Designing a nanobody against a cupin domain

How do we fit a binder to a surface where greasy side chains sit among charges and histidines? Nonpolar groups favor burial, while polar groups need new partners for the water they give up. Our target, a cupin type-2 domain-containing protein, poses this problem across a patch of strands and loops.

The target sequence: MYQLNRYNEMKITEVAQLESVKNPHNVDVRKVFEAPDTSAVVITLKPGESLKKHVTPVAVFFYVLEGTGVVETGEERQSVGRDSVVESPAMIAHTWKNESNAVVRILVVKILTTGKGKDTRLR

The starting nanobody: QLQLVESGGGLVQAGGSLRLSCTASGSGYNMGWFRQGPGKEREFVAYINRYGDFTYYADSVKGRFTISRDNAKNTLYLQMNSLKSEDTAVYYCAAELPDRWDAWVWGKGTRVTVSS

Structure prediction before any mutation:
């Protein structure tokens, strides 16, 4: 819910107790945060799983929580391990692959405004 | 299931204007416009959240295109001004499914041709 007990109280969410939501990648995705301009999920990739290549209309960043994944954003391919952040600008295709024999867990944060000091005047 | 129907495409001279519409068979969706030019991949044009209070545009259309919605009519609009030949494309309406992640429903598209 986007009402996080409405800014006056702390809300604590245990990701392991959330249910996975359906998605075109057929991987475990759990929604951890939702607000009008920001959303976040935790993704678990089992060995051999991937987030399929696609273009998103919004900027995202990825934080690797566990394991080592391979990320492809635009023309770049990198192996990325725990405690690393990957920024992906809006409209850049991205793919994550788990080419390892362990799980990869990734926090994905979607930002509906760029956050690069861009002025997004709303009426 | 959710259906999206675009309309308003056509032939227009460079510098002209055109307004696209997309009627949705349901309500409560974040929505956007995408386009595919000849021989190109589909690209993002504009986004509006389900409440209509956040918008975001591709750099190539900022200042020229305006996305809006009428939630009482389940209709999404794209006002296109100062059109250029590079705006020639099939324009697609898309809606983000709120009970899923990274899942979009697409319309069949409406063709816009900008002539010089």
């Amino acid at each position: 819910m986007y009402q996080l007990n409405r800014y006056n109280e702390m809300k604590i969410t245990e990701v392991a107790q959330l249910e996975s939501v359906k998605n075109p990648h057929n991987v475990d995705v759990r929604k951890v945060f939702e607000a009008p301009d920001t959303s976040a999920v935790v993704i678990t990739l089992k060995p051999g799983e991937s987030l399929k290549k696609h273009v998103t209309p919004v900027a995202v960043f990825f934080y690797v929580l566990e394991g080592t994944g391979v990320v492809e954003t635009g023309e770049e391919r990198q192996s990325v391990g725990r405690d690393s952040v990957v920024e992906s600008p809006a409209m850049i295709a991205h793919t994550w692959k788990n080419e390892s024999n362990a799980v990869v867990r990734i926090l994905v944060v979607k930002i509906l405004t760029t956050g690069k000091g861009k002025d997004t005047r709303l009426r | 299931q959710l259906q999206l129907v675009e309309s308003g495409g056509g032939l227009v001279q460079a510098g002209g204007s055109l307004r696209l519409s997309c009627t949705a068979s349901g309500s409560g969706y974040n929505m956007g416009w995408f386009r595919q030019g000849p021989g190109k991949e589909r690209e993002f044009v504009a986004y509006i959240n389900r409440y209509g209070d956040f918008t975001y545009y591709a750099d190539s259309v900022k200042g020229r295109f305006t996305i809006s919605r009428d939630n009482a009519k389940n209709t999404l609009y794209l006002q296109m001004n100062s059109l250029k030949s590079e705006d020639t494309a099939v324009y697609y309406c898309a809606a983000e499914l709120p009970d899923r992640w990274d899942a979009w429903v697409w319309g069949k598209g409406t063709r816009v041709t900008v002539s010089s």

Every structure and binding outcome here comes from computation rather than experiment. Residues are numbered sequentially along each chain, without an antibody scheme. Each step mutates the baseline, our best binder so far.

Step 1. The predicted outcome of Y47L/F54L/D102R is a loss of binding. In the baseline, binder Y47 rests against target L112, and binder D102 hydrogen-bonds to target H25 and H54. The variant cannot be placed reliably. Reversing a charge beside those histidines is a plausible cost, but the three mutations are not separated.

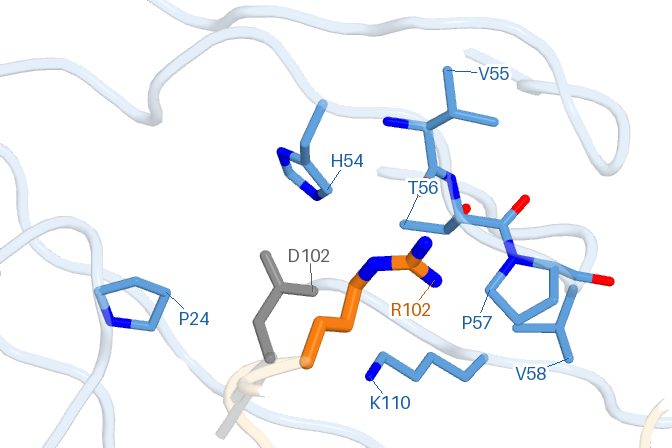
D102R laid onto the earlier design's pose, with the old side chain gray, the new one orange, and target residues including P24, H54 and K110 blue. These views use one predicted model apiece and draw its polar contacts as dashes; some don't hold up in repeat predictions, and the text doesn't count them.

Step 2. The modelled interaction of T55W/D99Y/A103V loses strength against the baseline. Binder T55 has no stable contact, while D99 and A103 only graze the target. All three replacements are bulkier, so crowding is possible, but we have no dependable structure to check.

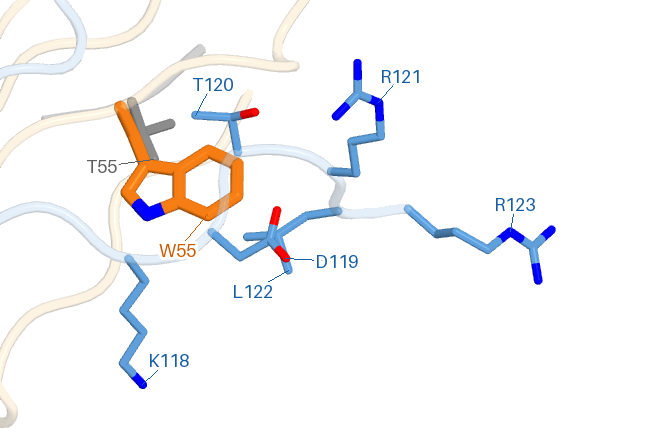
T55W with target residues K118 through R123.

Step 3. In the W101Y variant, the binder's predicted hold is weaker. The tryptophan lies against target N23, H25 and a nonpolar cluster of V29, V41, I43 and L51, with a backbone hydrogen bond to target K22. Tyrosine's smaller ring probably covers that cluster less well, though its placement is uncertain.

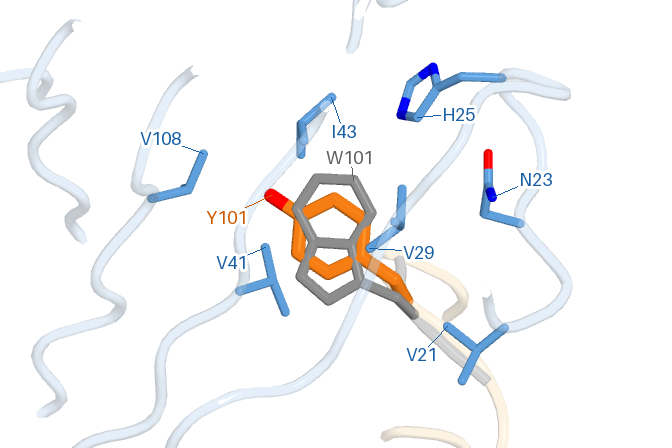
W101Y with target V29, V41 and I43.

Step 4. Versus the baseline, Y56R is predicted to bind about equally well. Tyrosine's packing against target A90 gives way to glancing contacts with target P57, A90 and T113. That packing seems dispensable, and we keep the starting design.

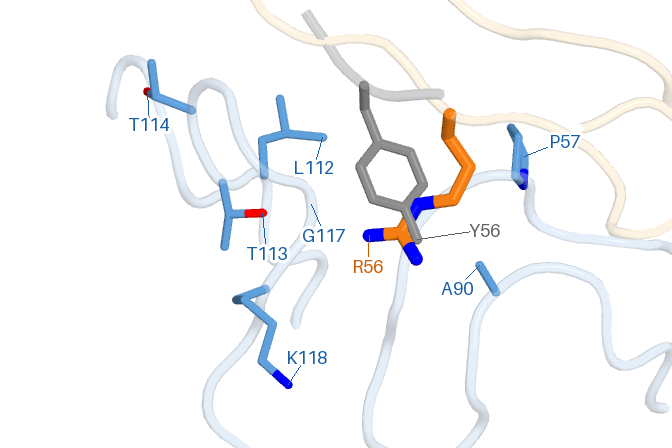
Y56R with target P57, A90 and T113.

Step 5. Once R100N is made, the binder is expected to grip about as tightly as before. Both residues lean on target K22 and make a backbone hydrogen bond to target K31, so neither contact appears to need arginine. The baseline stays.

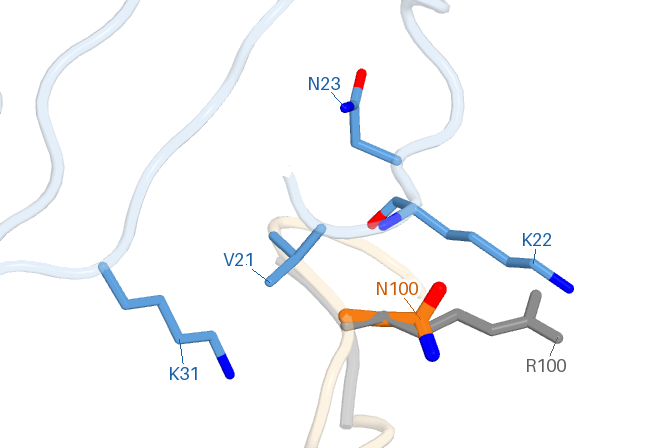
R100N with target K22 and K31.

Step 6. Against the baseline, D102S ranks lower for predicted binding. No trustworthy arrangement emerges, but this single mutation does isolate the aspartate. Serine is shorter and neutral, and probably a poorer partner for target H25 and H54.

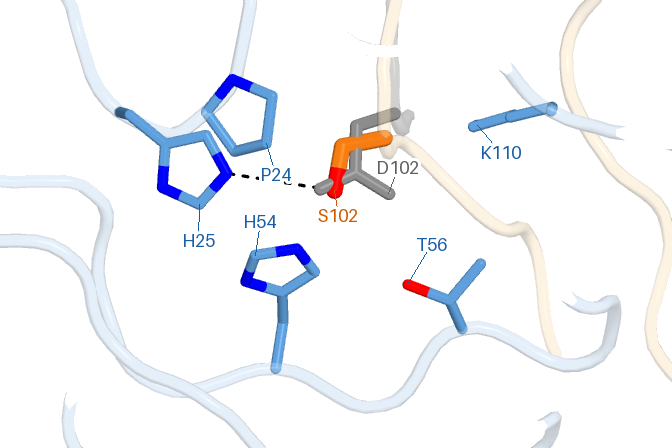
D102S with target H25, H54 and K110.

Step 7. The computed outcome of G52Q/Y56F is no real change in binding. Binder position 52 makes no lasting contact either way, and the ring at 56 trades target A90 for T113. Its hydroxyl looks unnecessary, and neither mutation is kept.

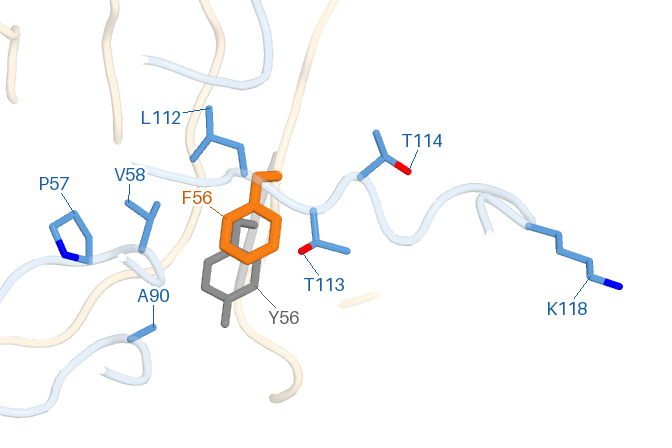
Y56F with target A90 and T113.

Step 8. With D102G, the predicted interaction loses strength. The bound geometry is unresolved, but glycine has no side chain to offer target H25 and H54. Together with serine, it suggests that the carboxylate matters here.

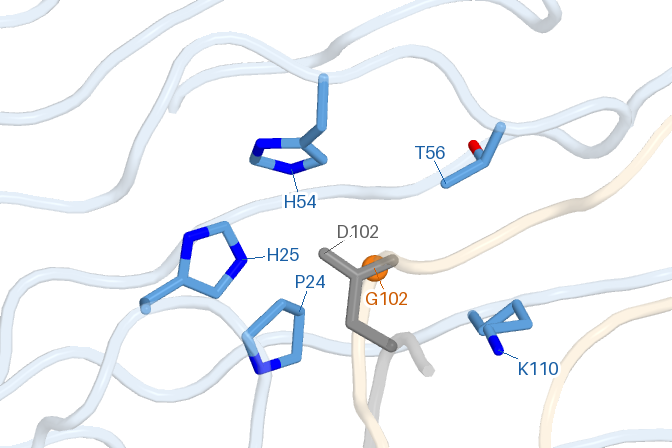
D102G with target P24, H25 and H54.

Step 9. In the F54G/R100E variant, the modelled hold is stronger, and this becomes our baseline. Binder G54 brushes target T114, where phenylalanine had no steady partner. Binder E100 keeps arginine's contacts with target K22 and K31. An acid may suit those two lysines, or glycine may relax its own loop, but the contacts barely change and cannot tell us which.

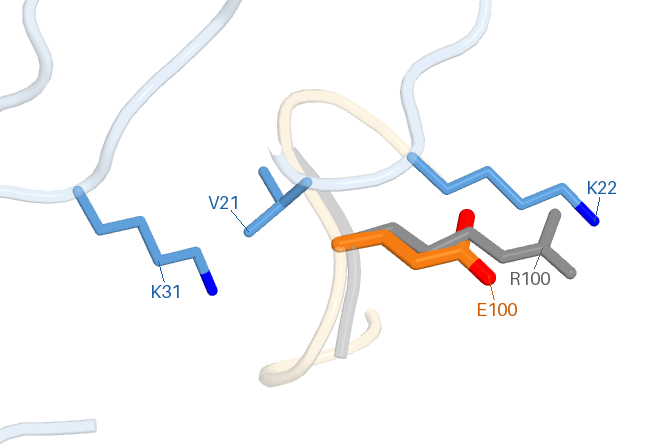
R100E with target V21, K22 and K31.

Step 10. Versus the new baseline, P98E/E100R/W101Y is predicted to bind worse. Binder P98 had a backbone hydrogen bond to target K31, and the variant's contacts cannot be assigned. Losing proline's rigidity, returning a positive charge beside the target lysines and shrinking the ring at 101 could each contribute.

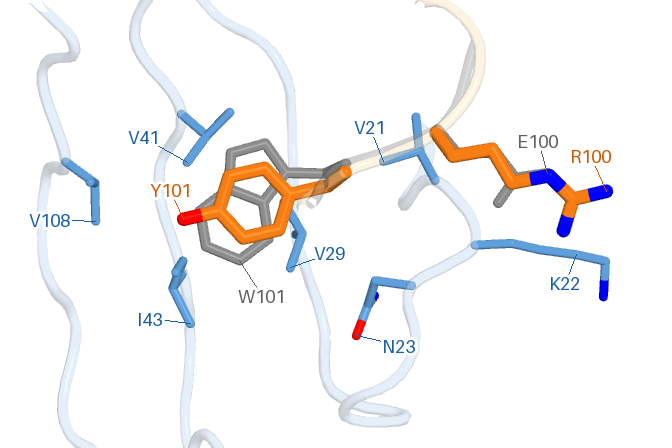
W101Y and E100R with target K22, V29 and V41.

Step 11. Once Y51F/W101E is made, the binder is expected to grip far more loosely. Binder Y51 only skims target P36, whereas W101 covers the nonpolar cluster. Putting a charge against those greasy side chains is the likelier cause, although the mutations come together and yield no reliable structure.

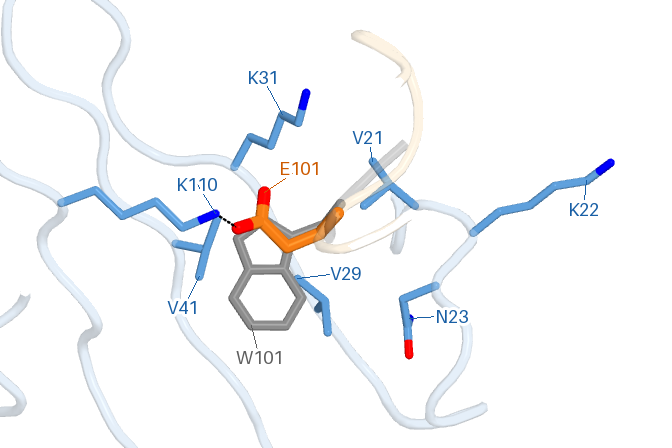
W101E with target V29, K31 and V41.

Step 12. Compared with the baseline, E100D/D102S ranks lower for computed binding. The binder keeps an acid at 100 but loses the one at 102, which in this baseline hydrogen-bonds to target H25 and lies against P24 and H54. The new geometry is uncertain, but the result agrees with D102S alone.

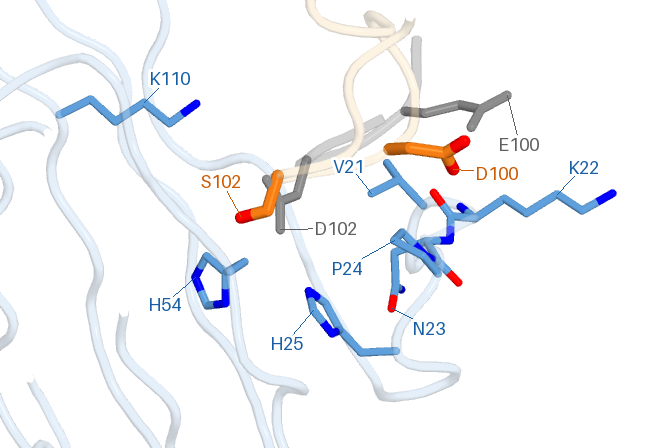
D102S and E100D with target K22, H25 and H54.

Step 13. The predicted outcome of D102R/A103L is a large loss of binding. Arginine would bring bulk and positive charge toward the target histidines, while leucine enlarges a residue that just reaches target P24. Without a credible model of the complex, we cannot divide the blame.

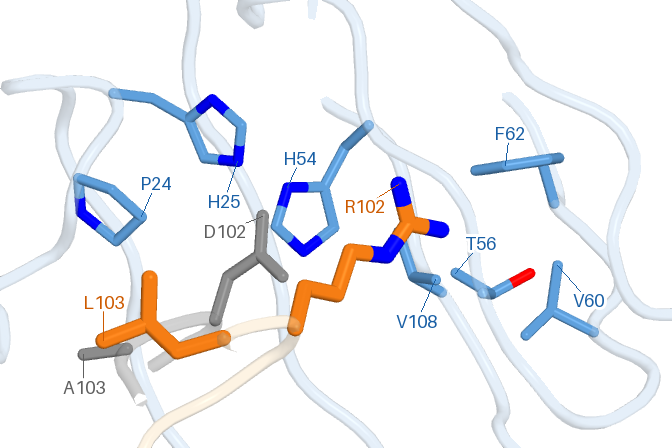
D102R and A103L with target P24, H25 and H54.

Step 14. The modelled interaction of T55Y/Y56L/D102E gains greatly in strength, and we carry all three mutations forward. Glutamate keeps the charge at 102 and reaches one carbon farther. It hydrogen-bonds to both target H25 and H54, retains packing against P24, and forms a salt bridge with target K110, which binder E96 gives up.

Meanwhile, binder L56 keeps target P57 and exchanges A90 for V58 and L112, a sensible nonpolar match. Binder Y55 loses threonine's backbone hydrogen bond to target G115 and lightly touches the surrounding loop. Binder N49 also gains a hydrogen bond to target D37. With so much rearranged, the credit belongs to the combination.

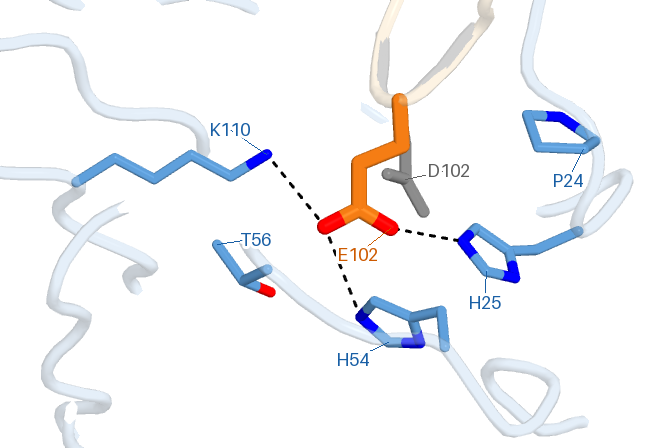
D102E with target H25, H54 and K110.

Step 15. In the G54R/Y55T/E102D variant, the predicted hold is weaker. Binder R54 gains a salt bridge to target D37, and T55 recovers its backbone bond to target G115. Binder D102 still reaches both histidines and target K110, so that bridge is not unique to glutamate, but it no longer packs against P24.

Elsewhere, binder N49 loses target D37, binder Y51 loses target P36, and binder W101 loses target L51. These scattered losses may outweigh the new bonds, which is why we read the whole interface.

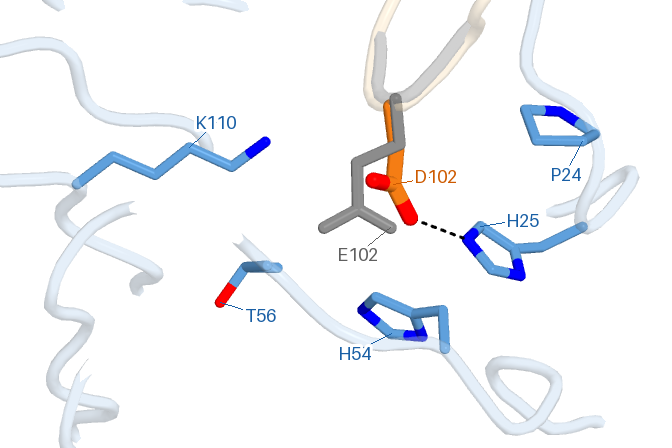
E102D with target P24, H54 and K110.

Step 16. Versus the baseline, D53S is predicted to bind better, and we keep it. Aspartate and serine both merely graze target T114, so the contacts do not explain the gain. Removing a charge might lower the cost of shedding water nearby.

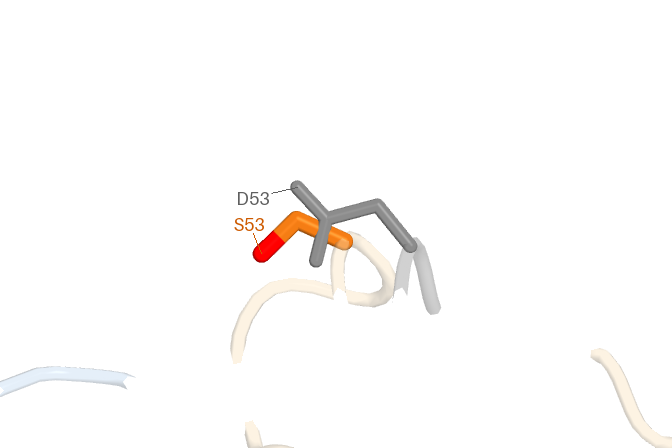
D53S, with no target residue close enough to be drawn.

Step 17. Once N30S/W101Y is made, the binder is expected to grip more loosely. Binder position 30 has no persistent contact before or after. Tyrosine at 101 keeps the backbone bond to target K22 and much of the packing, but loses target L51 and V108, while binder E102 slips off target P24. As in step 3, the smaller ring appears to fill this site less completely.

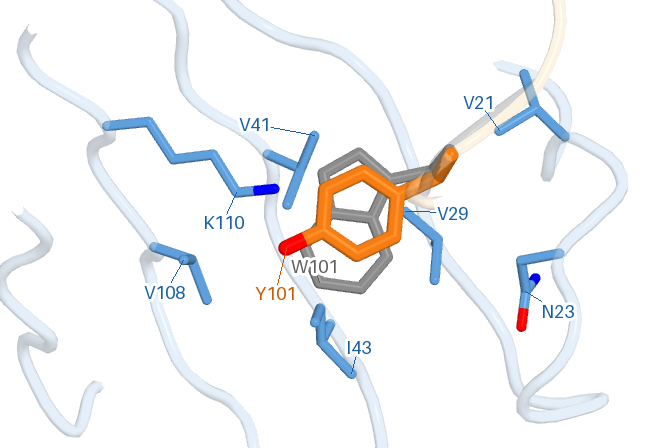
W101Y with target V41, I43 and V108.

Our best design comes from step 16 and carries D53S/F54G/T55Y/Y56L/R100E/D102E. It is predicted to bind far better than the starting nanobody, with moderate confidence in the modelled interface.

Its sequence: QLQLVESGGGLVQAGGSLRLSCTASGSGYNMGWFRQGPGKEREFVAYINRYGSGYLYADSVKGRFTISRDNAKNTLYLQMNSLKSEDTAVYYCAAELPDEWEAWVWGKGTRVTVSS

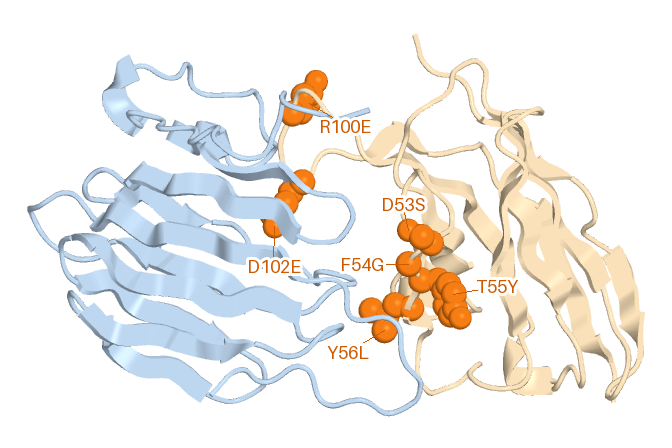
The whole final complex, with the target pale blue, the binder pale orange and the side chains that differ from the start as orange spheres.

So what does this target want? The predictions favor a large aromatic beside an acid. Binder W101 covers the target's nonpolar cluster, while a carboxylate at 102, glutamate in the best combination, meets target H25, H54 and K110. Every variant that gives up the tryptophan or that acid fares worse, which argues against tyrosine or glutamate at 101 and serine, glycine or arginine at 102.

Around that pair, the favored design sets binder F44, Y47, L56 and W104 against the nonpolar patch of target P57, V58, M91 and L112, although position 56 tolerates several chemistries. Binder N49 hydrogen-bonds to target D37, while backbone hydrogen bonds link binder Y55 to target T114 and binder P98 and E100 to target K31. The predictions also favor serine at binder position 53, and glycine at 54 together with glutamate at 100. Of the mutations we keep, only D53S is supported on its own, so the others are best carried in the groups in which they arrive.